The binder covered a largely helical surface of an ArsR family transcriptional regulator from Bacteroidota, where aliphatic and aromatic side chains lay among polar and positively charged ones. It was a minibinder of 64 residues, and its second helix supplied much of the contact.

Target sequence: MNTSLSIKQVEKISKALGDPYRLKIMKIVSNSESCVQCCDVSAEFNLAQSTMSHHIKQLIDADLLIADKEGRNLKFVVNKEVCTAYADYINSLVL

Starting binder sequence: NPNVATPEDRRIMLRMAEEYIDLAEESSDPEEAEDNLITAAMLQVFVERGISYRAFRAFVRSFQ

Backbone model:
């Protein structure tokens, strides 16, 4: 399996991960050991829902998150191939 | 621990996920439908991870 990323793909992934909320989404979807830290927010729930959806769409667009439709449901899983390829790219910069 | 899901939290979040899926199917706005499907999917992630409904609400609100 060959998962070499182009520079355009690397740029898109880097931009998608360049946000603390998107990093938190990836941790939650990927890892059951993380404790979700509660934040005190005053925003309306519906407005916050739309903002969350926007962040998730950016992760899907960068191929970091896979949205799989199962019947009527949508299921999220982390794209381990892309994440591994991105990590390999970053390591290549320091080797 | 208020971030650990009870059986009640699981039941509530699964019911809410179904309601959001129903809303997506009823919506005439494709963007609204997608937002509702995404919300349902995140509820299902929290259920799978055993994270409470209280923590889900706080998480969503943190996006402002």
């Amino acid at each position: 399996m060959n998962t070499s990323l182009s520079i355009k793909q690397v740029e898109k992934i880097s931009k998608a991960l360049g946000d603390p909320y998107r990093l938190k989404i990836m941790k939650i979807v990927s890892n059951s050991e993380s404790c979700v830290q509660c934040c005190d927010v005053s925003a309306e729930f519906n407005l916050a829902q739309s903002t969350m959806s926007h962040h998730i769409k950016q992760l899907i667009d960068a191929d970091l998150l896979i949205a799989d439709k199962e019947g009527r449901n949508l299921k999220f899983v982390v794209n381990k191939e892309v994440c591994t390829a991105y990590a390999d790219y970053i390591n290549s910069l320091v080797l | 621990n208020p971030n650990v899901a009870t059986p009640e939290d699981r039941r509530i979040m699964l019911r809410m996920a179904e309601e959001y899926i129903d809303l997506a199917e009823e919506s005439s706005d494709p963007e609204e439908a997608e937002d509702n499907l995404i919300t349902a999917a995140m509820l299902q992630v929290f259920v799978e991870r055993g994270i409470s409904y209280r923590a889900f609400r706080a998480f969503v609100r943190s996006f402002q």

All structures and outcomes here reflect how a structure prediction model saw the interface, and none came from an experiment. Each mutant was made from the best design so far, the incumbent, and compared with it.

I51L changed a binder loop isoleucine that had no consistent contact with the target. The mutant scored level with the starting design and was not kept. Leu51 only grazed the target's Ile28, Ser34 and Val36, probably too lightly for the different branching to matter.

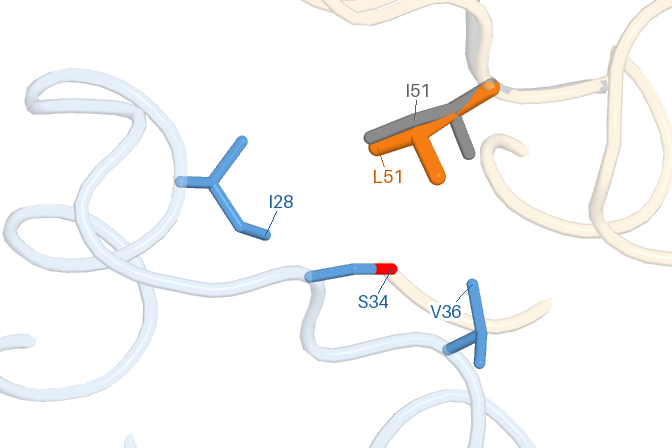
I51L beside target Ile28, Ser34 and Val36, with the old side chain in gray, the new one in orange and target residues in blue. Only one of the repeated predictions is pictured each time, with dashes for its possible hydrogen bonds; the text counts only contacts that most of the models share.

In the binder's first helix, E25L replaced a glutamate that lay against target Arg72 and formed a salt bridge with it. The change was predicted to be tolerated, without displacing the incumbent. Leucine still rested on the arginine, and the binder's Glu18 and Asp22, which also paired with that residue, may have made the lost charge dispensable.

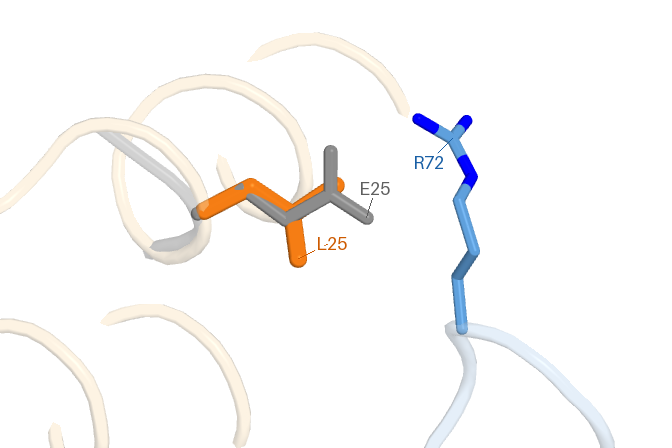
E25L with target Arg72.

Binder Phe63, in the C-terminal tail, touched the target's Tyr21, Ile25, Thr51, Met52 and His55 before F63M made it a methionine. The prediction showed neither gain nor loss. Met63 kept those partners except Thr51, while binder Gln64 reached target Ala48 and binder Phe59 left target Met52. A flexible nonpolar chain seemed an adequate substitute for the ring.

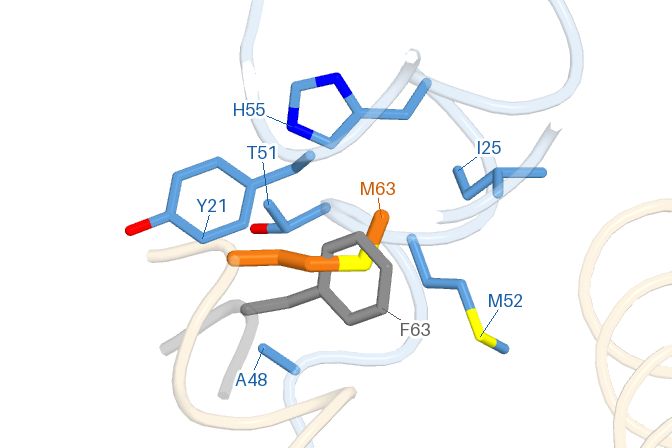
F63M among target Tyr21, Ile25, Thr51, Met52 and His55.

I21Q put an amide in place of a first-helix isoleucine that leaned on target Arg72. This mutant came out about even with the incumbent. Gln21 retained the contact and hydrogen-bonded to target Arg72 and Asn73. However, binder Glu18 traded its salt bridge to the arginine for a backbone hydrogen bond, and binder Glu25 no longer lay against it, so the effects may have cancelled.

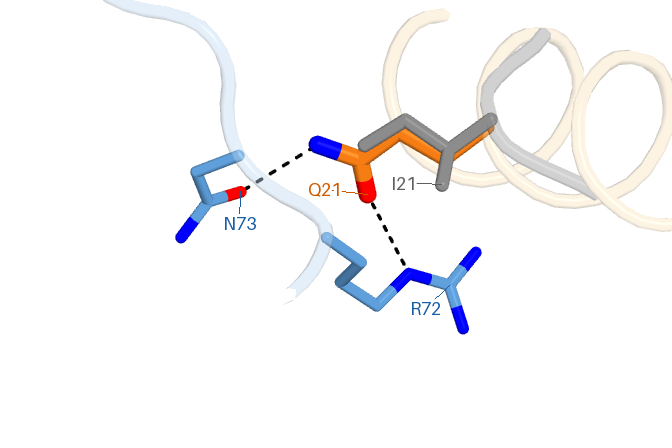
I21Q next to target Arg72 and Asn73.

F63L returned to the tail phenylalanine and its site among target Tyr21, Ile25, Thr51, Met52 and His55. Leucine was predicted to be tolerated but was not adopted. It reached all of these except Ile25, and the backbone hydrogen bond from binder Ser62 to target Tyr21 disappeared. Neither interaction appeared essential in this design.

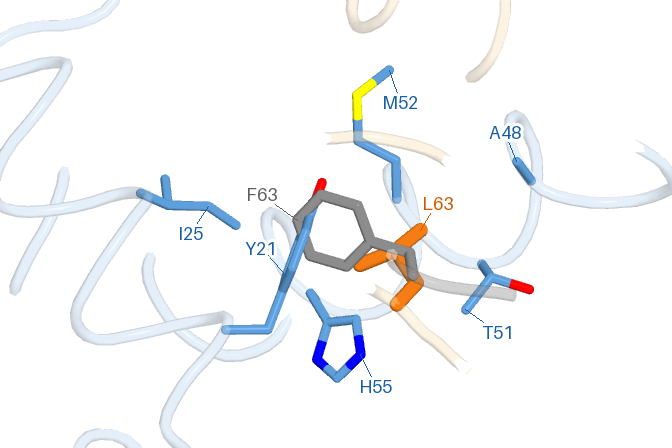
F63L with target Tyr21, Ile25, Thr51, Met52 and His55.

On the second helix, D35H removed an aspartate that touched target Ser53 and made a salt bridge to target Lys57. Predicted binding was essentially unchanged. His35 stayed against the serine and hydrogen-bonded to it, which perhaps made up for the missing charge pair.

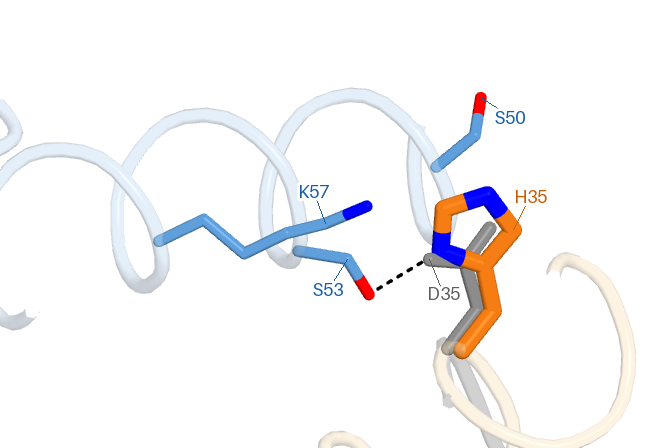
D35H near target Ser50, Ser53 and Lys57.

R49L replaced a second-helix arginine that hydrogen-bonded to the backbone of target Ile28 and Val29 and rested against target Asn31. The mutant scored neither above nor below the starting design, which remained the incumbent. Leu49 lay against Ile28 and Asn31 of the target, suggesting that nonpolar contact could stand in for the hydrogen bonds.

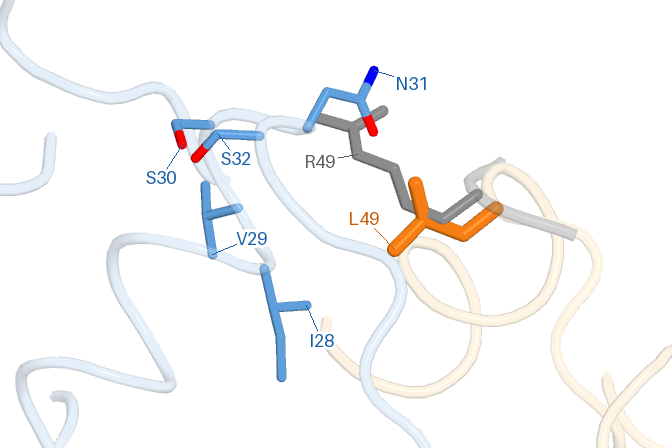
R49L alongside the target stretch from Ile28 to Ser32.

Binder Thr39, midway along the second helix, touched and hydrogen-bonded to target Gln49, and T39H exchanged it for histidine. The mutant came out far ahead in the prediction and became the incumbent. His39 settled against target Met52, and neither it nor binder Asn36 now hydrogen-bonded to Gln49. Covering a methionine with the broad imidazole ring may have been worth more than those polar bonds, which must compete with water. Contacts in the binder's loops and third helix also differed afterward, so a small change of seating may have contributed.

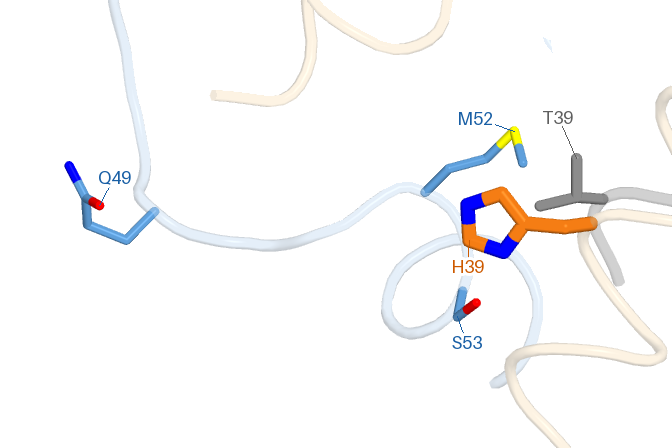
T39H with target Gln49, Met52 and Ser53.

F63L was tried again with His39 in place, where binder Phe63 touched target Tyr21 and His55. This time it was a predicted loss. Leu63 kept the tyrosine but exchanged the histidine for target Met52. Those contacts did not clearly explain the result, but a change tolerated in one background had proved costly in another.

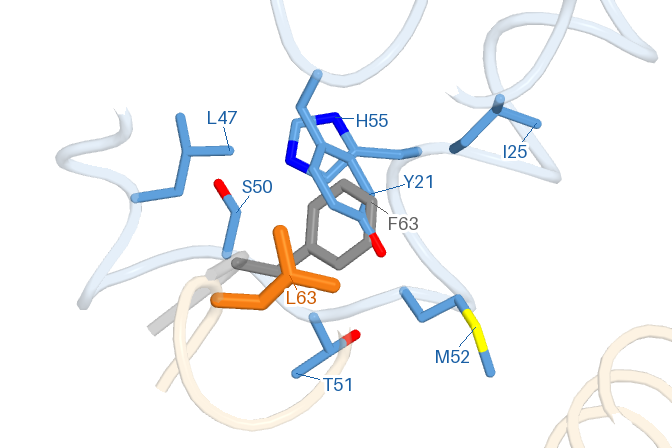
F63L shown with target residues including Tyr21, Met52 and His55.

I38Q changed a second-helix isoleucine nestled among the target's Ser53, Ile56, Lys57 and Phe76. It was predicted to be severely damaging. Gln38 kept these neighbors except Ser53, and binder Glu34 stopped lying against target Lys57. The likely cost was a polar amide in a mostly nonpolar site, where it would shed water without finding hydrogen bonds in return. A similar set of neighbors evidently did not guarantee a similar fit.

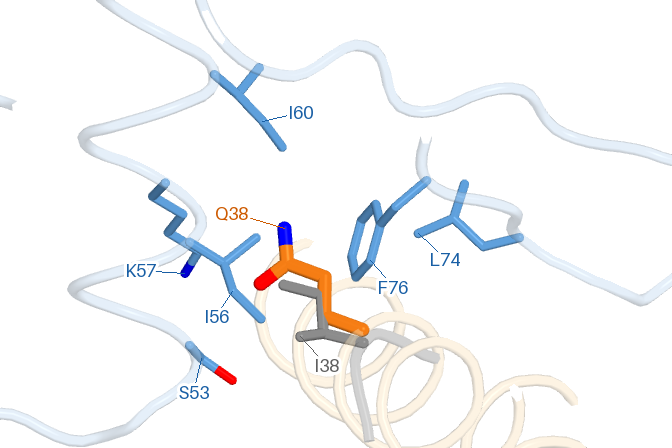
I38Q among target Ser53, Ile56, Lys57, Ile60, Leu74 and Phe76.

R49E reversed the charge of binder Arg49, which still bonded to the backbone of target Ile28 and Val29 and touched target Asn31. The mutant scored below the incumbent. Glu49 contacted the target's Ile28, Asn31 and Cys35 but could not donate hydrogen bonds to backbone carbonyls. Since leucine had been tolerated without those bonds, albeit before T39H, a negative charge near the carbonyls seemed the likelier problem.

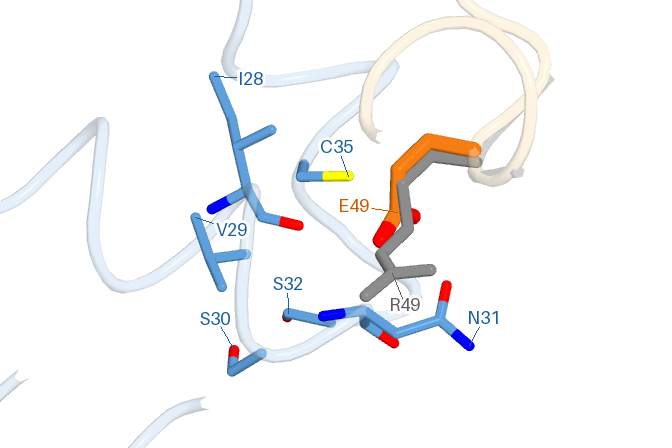
R49E beside target Ile28, Val29, Asn31 and Cys35.

I51V shortened the binder's loop isoleucine, which in this incumbent touched target Cys35. The result was expected to be a weaker binder. Val51 met target Cys39 instead. Leucine, the same size as isoleucine, had been neutral earlier, so lost bulk may have mattered, although the backgrounds differed.

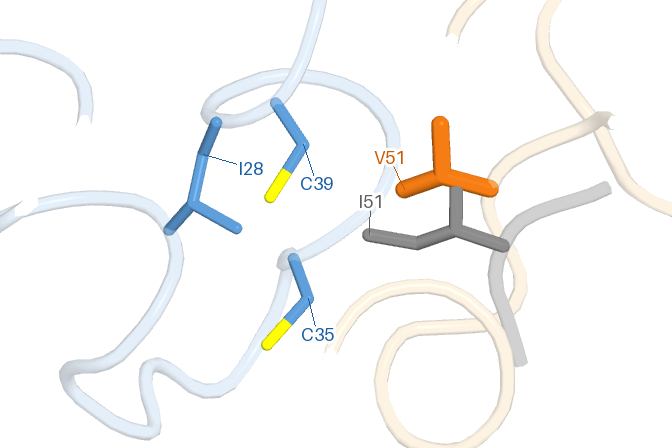
I51V with target Ile28, Cys35 and Cys39.

In the third helix, F59Y added a hydroxyl to a ring that sat against target Lys24, Ile25, Ile28 and Met52. It came out behind in the prediction. Tyr59 hydrogen-bonded to the backbone of target Tyr21 and kept its other partners apart from Met52. Accommodating the hydroxyl may have shifted the ring or carried a burial cost that the new bond did not repay.

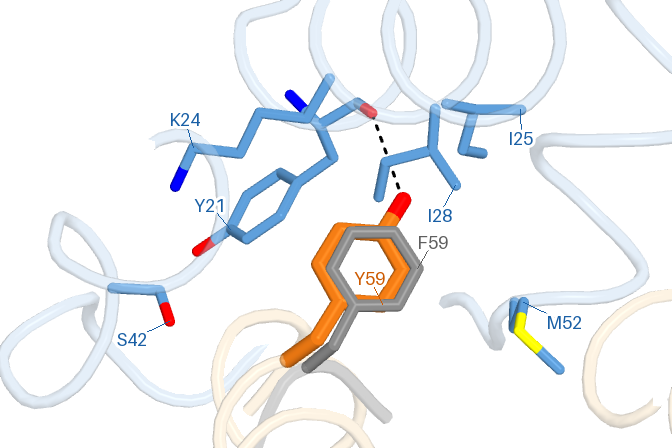
F59Y near target Tyr21, Lys24, Ile25, Ile28 and Met52.

F46H swapped the second-helix phenylalanine resting on target Ile28 for histidine. The change was predicted to be damaging. His46 still touched the isoleucine, and binder Asn3 gained a hydrogen bond to the backbone of target Cys39. The smaller, more polar ring was probably a poorer cover for an aliphatic side chain.

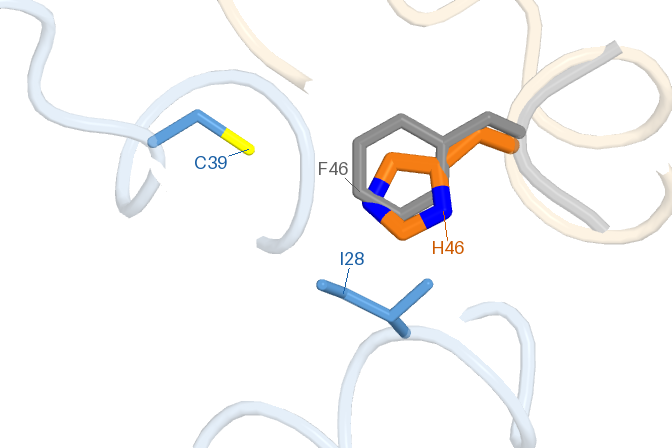
F46H with target Ile28 and Cys39.

Early in the second helix, binder Glu34 lay along target Lys57 and formed a salt bridge with it, and E34N substituted a shorter, neutral side chain. The mutant scored below the incumbent. Asn34 scarcely reached the lysine, so the loss of charge, length or both was the likely cause.

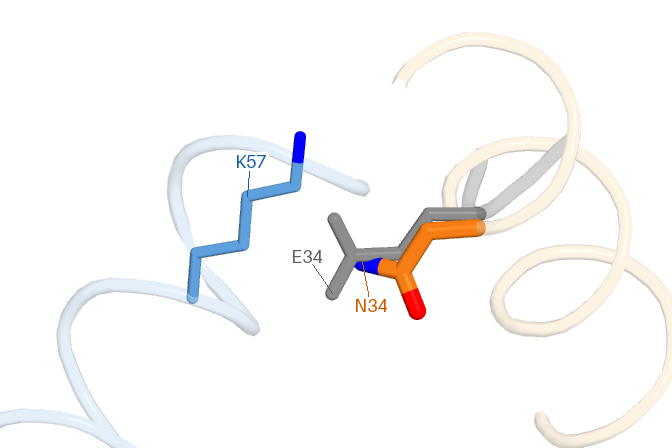
E34N and target Lys57.

Q64R altered the binder's C-terminal glutamine, which only brushed target Leu47, Gln49 and Ser50. It made no appreciable difference to the prediction and was not carried forward. Arg64 made contact with target Ala48, presumably a minor addition at a mobile chain end.

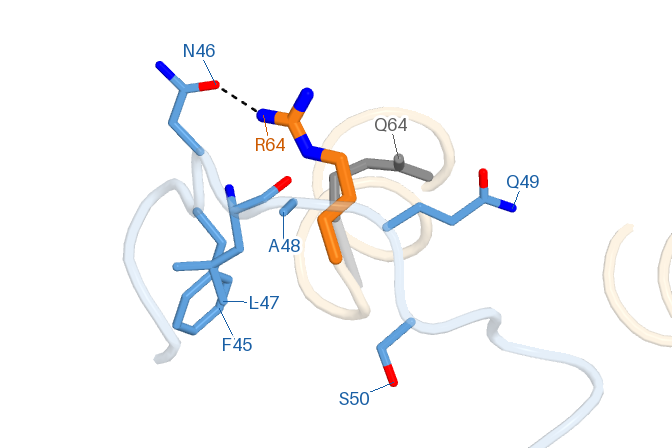
Q64R beside the target stretch from Phe45 to Ser50.

F63P placed proline in the binder's tail, where phenylalanine touched target Tyr21 and His55. The change was predicted to be advantageous, and the mutant became the incumbent. Pro63 had no lasting contact with the target, so its own contacts could not explain the gain. Proline restricts the backbone and may have helped seat the preceding residues, an effect that leucine and methionine would not share. In this structure, binder Phe59 touched target Tyr21 and made a backbone hydrogen bond to it.

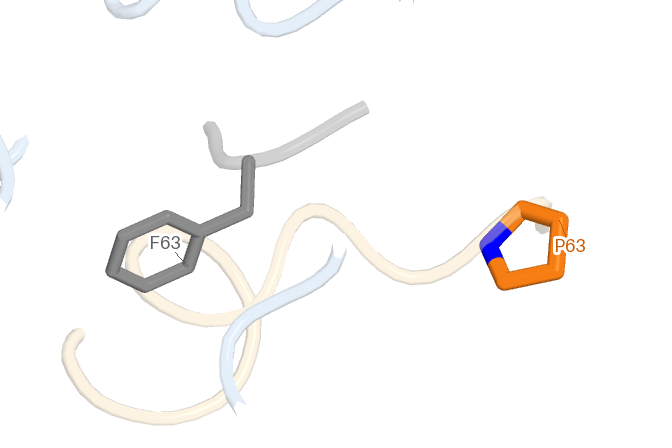
F63P with the old binder laid onto the new pose and no target residue close enough to be drawn.

The best design overall was T39H+F63P. It came out far ahead of the starting design in the prediction, and its interface was modelled with confidence.

Final binder sequence: NPNVATPEDRRIMLRMAEEYIDLAEESSDPEEAEDNLIHAAMLQVFVERGISYRAFRAFVRSPQ

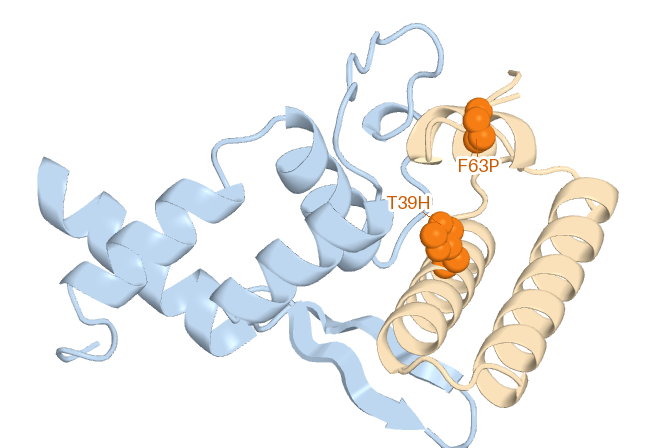
The whole final complex, with the target in pale blue, the binder in pale orange and the side chains changed by T39H+F63P as orange spheres.

Taken together, the predictions favored a mostly nonpolar face on the binder's second helix. Binder Leu37, Ile38, Ala41 and Met42 covered the target patch around Ile56, Leu74 and Phe76, while binder Val45 and Phe46, with Phe59 from the third helix, gathered around target Ile28. Histidine at binder position 39, joining the binder's Met42, Phe59 and Val60 on target Met52, was much preferred to a threonine bonded to target Gln49. Acidic binder residues faced the target's Lys57 and Arg72. Of these, Glu34 was worth keeping, whereas Glu25 and Asp35 could each be replaced in the starting design.

Binder position 49 accepted arginine or leucine, and position 63 did best as a proline with no steady target contact. The predictions argued against more polar side chains at binder positions 46, 59 and above all 38, against a negative charge at 49, and against shortening the side chains at 34 and 51.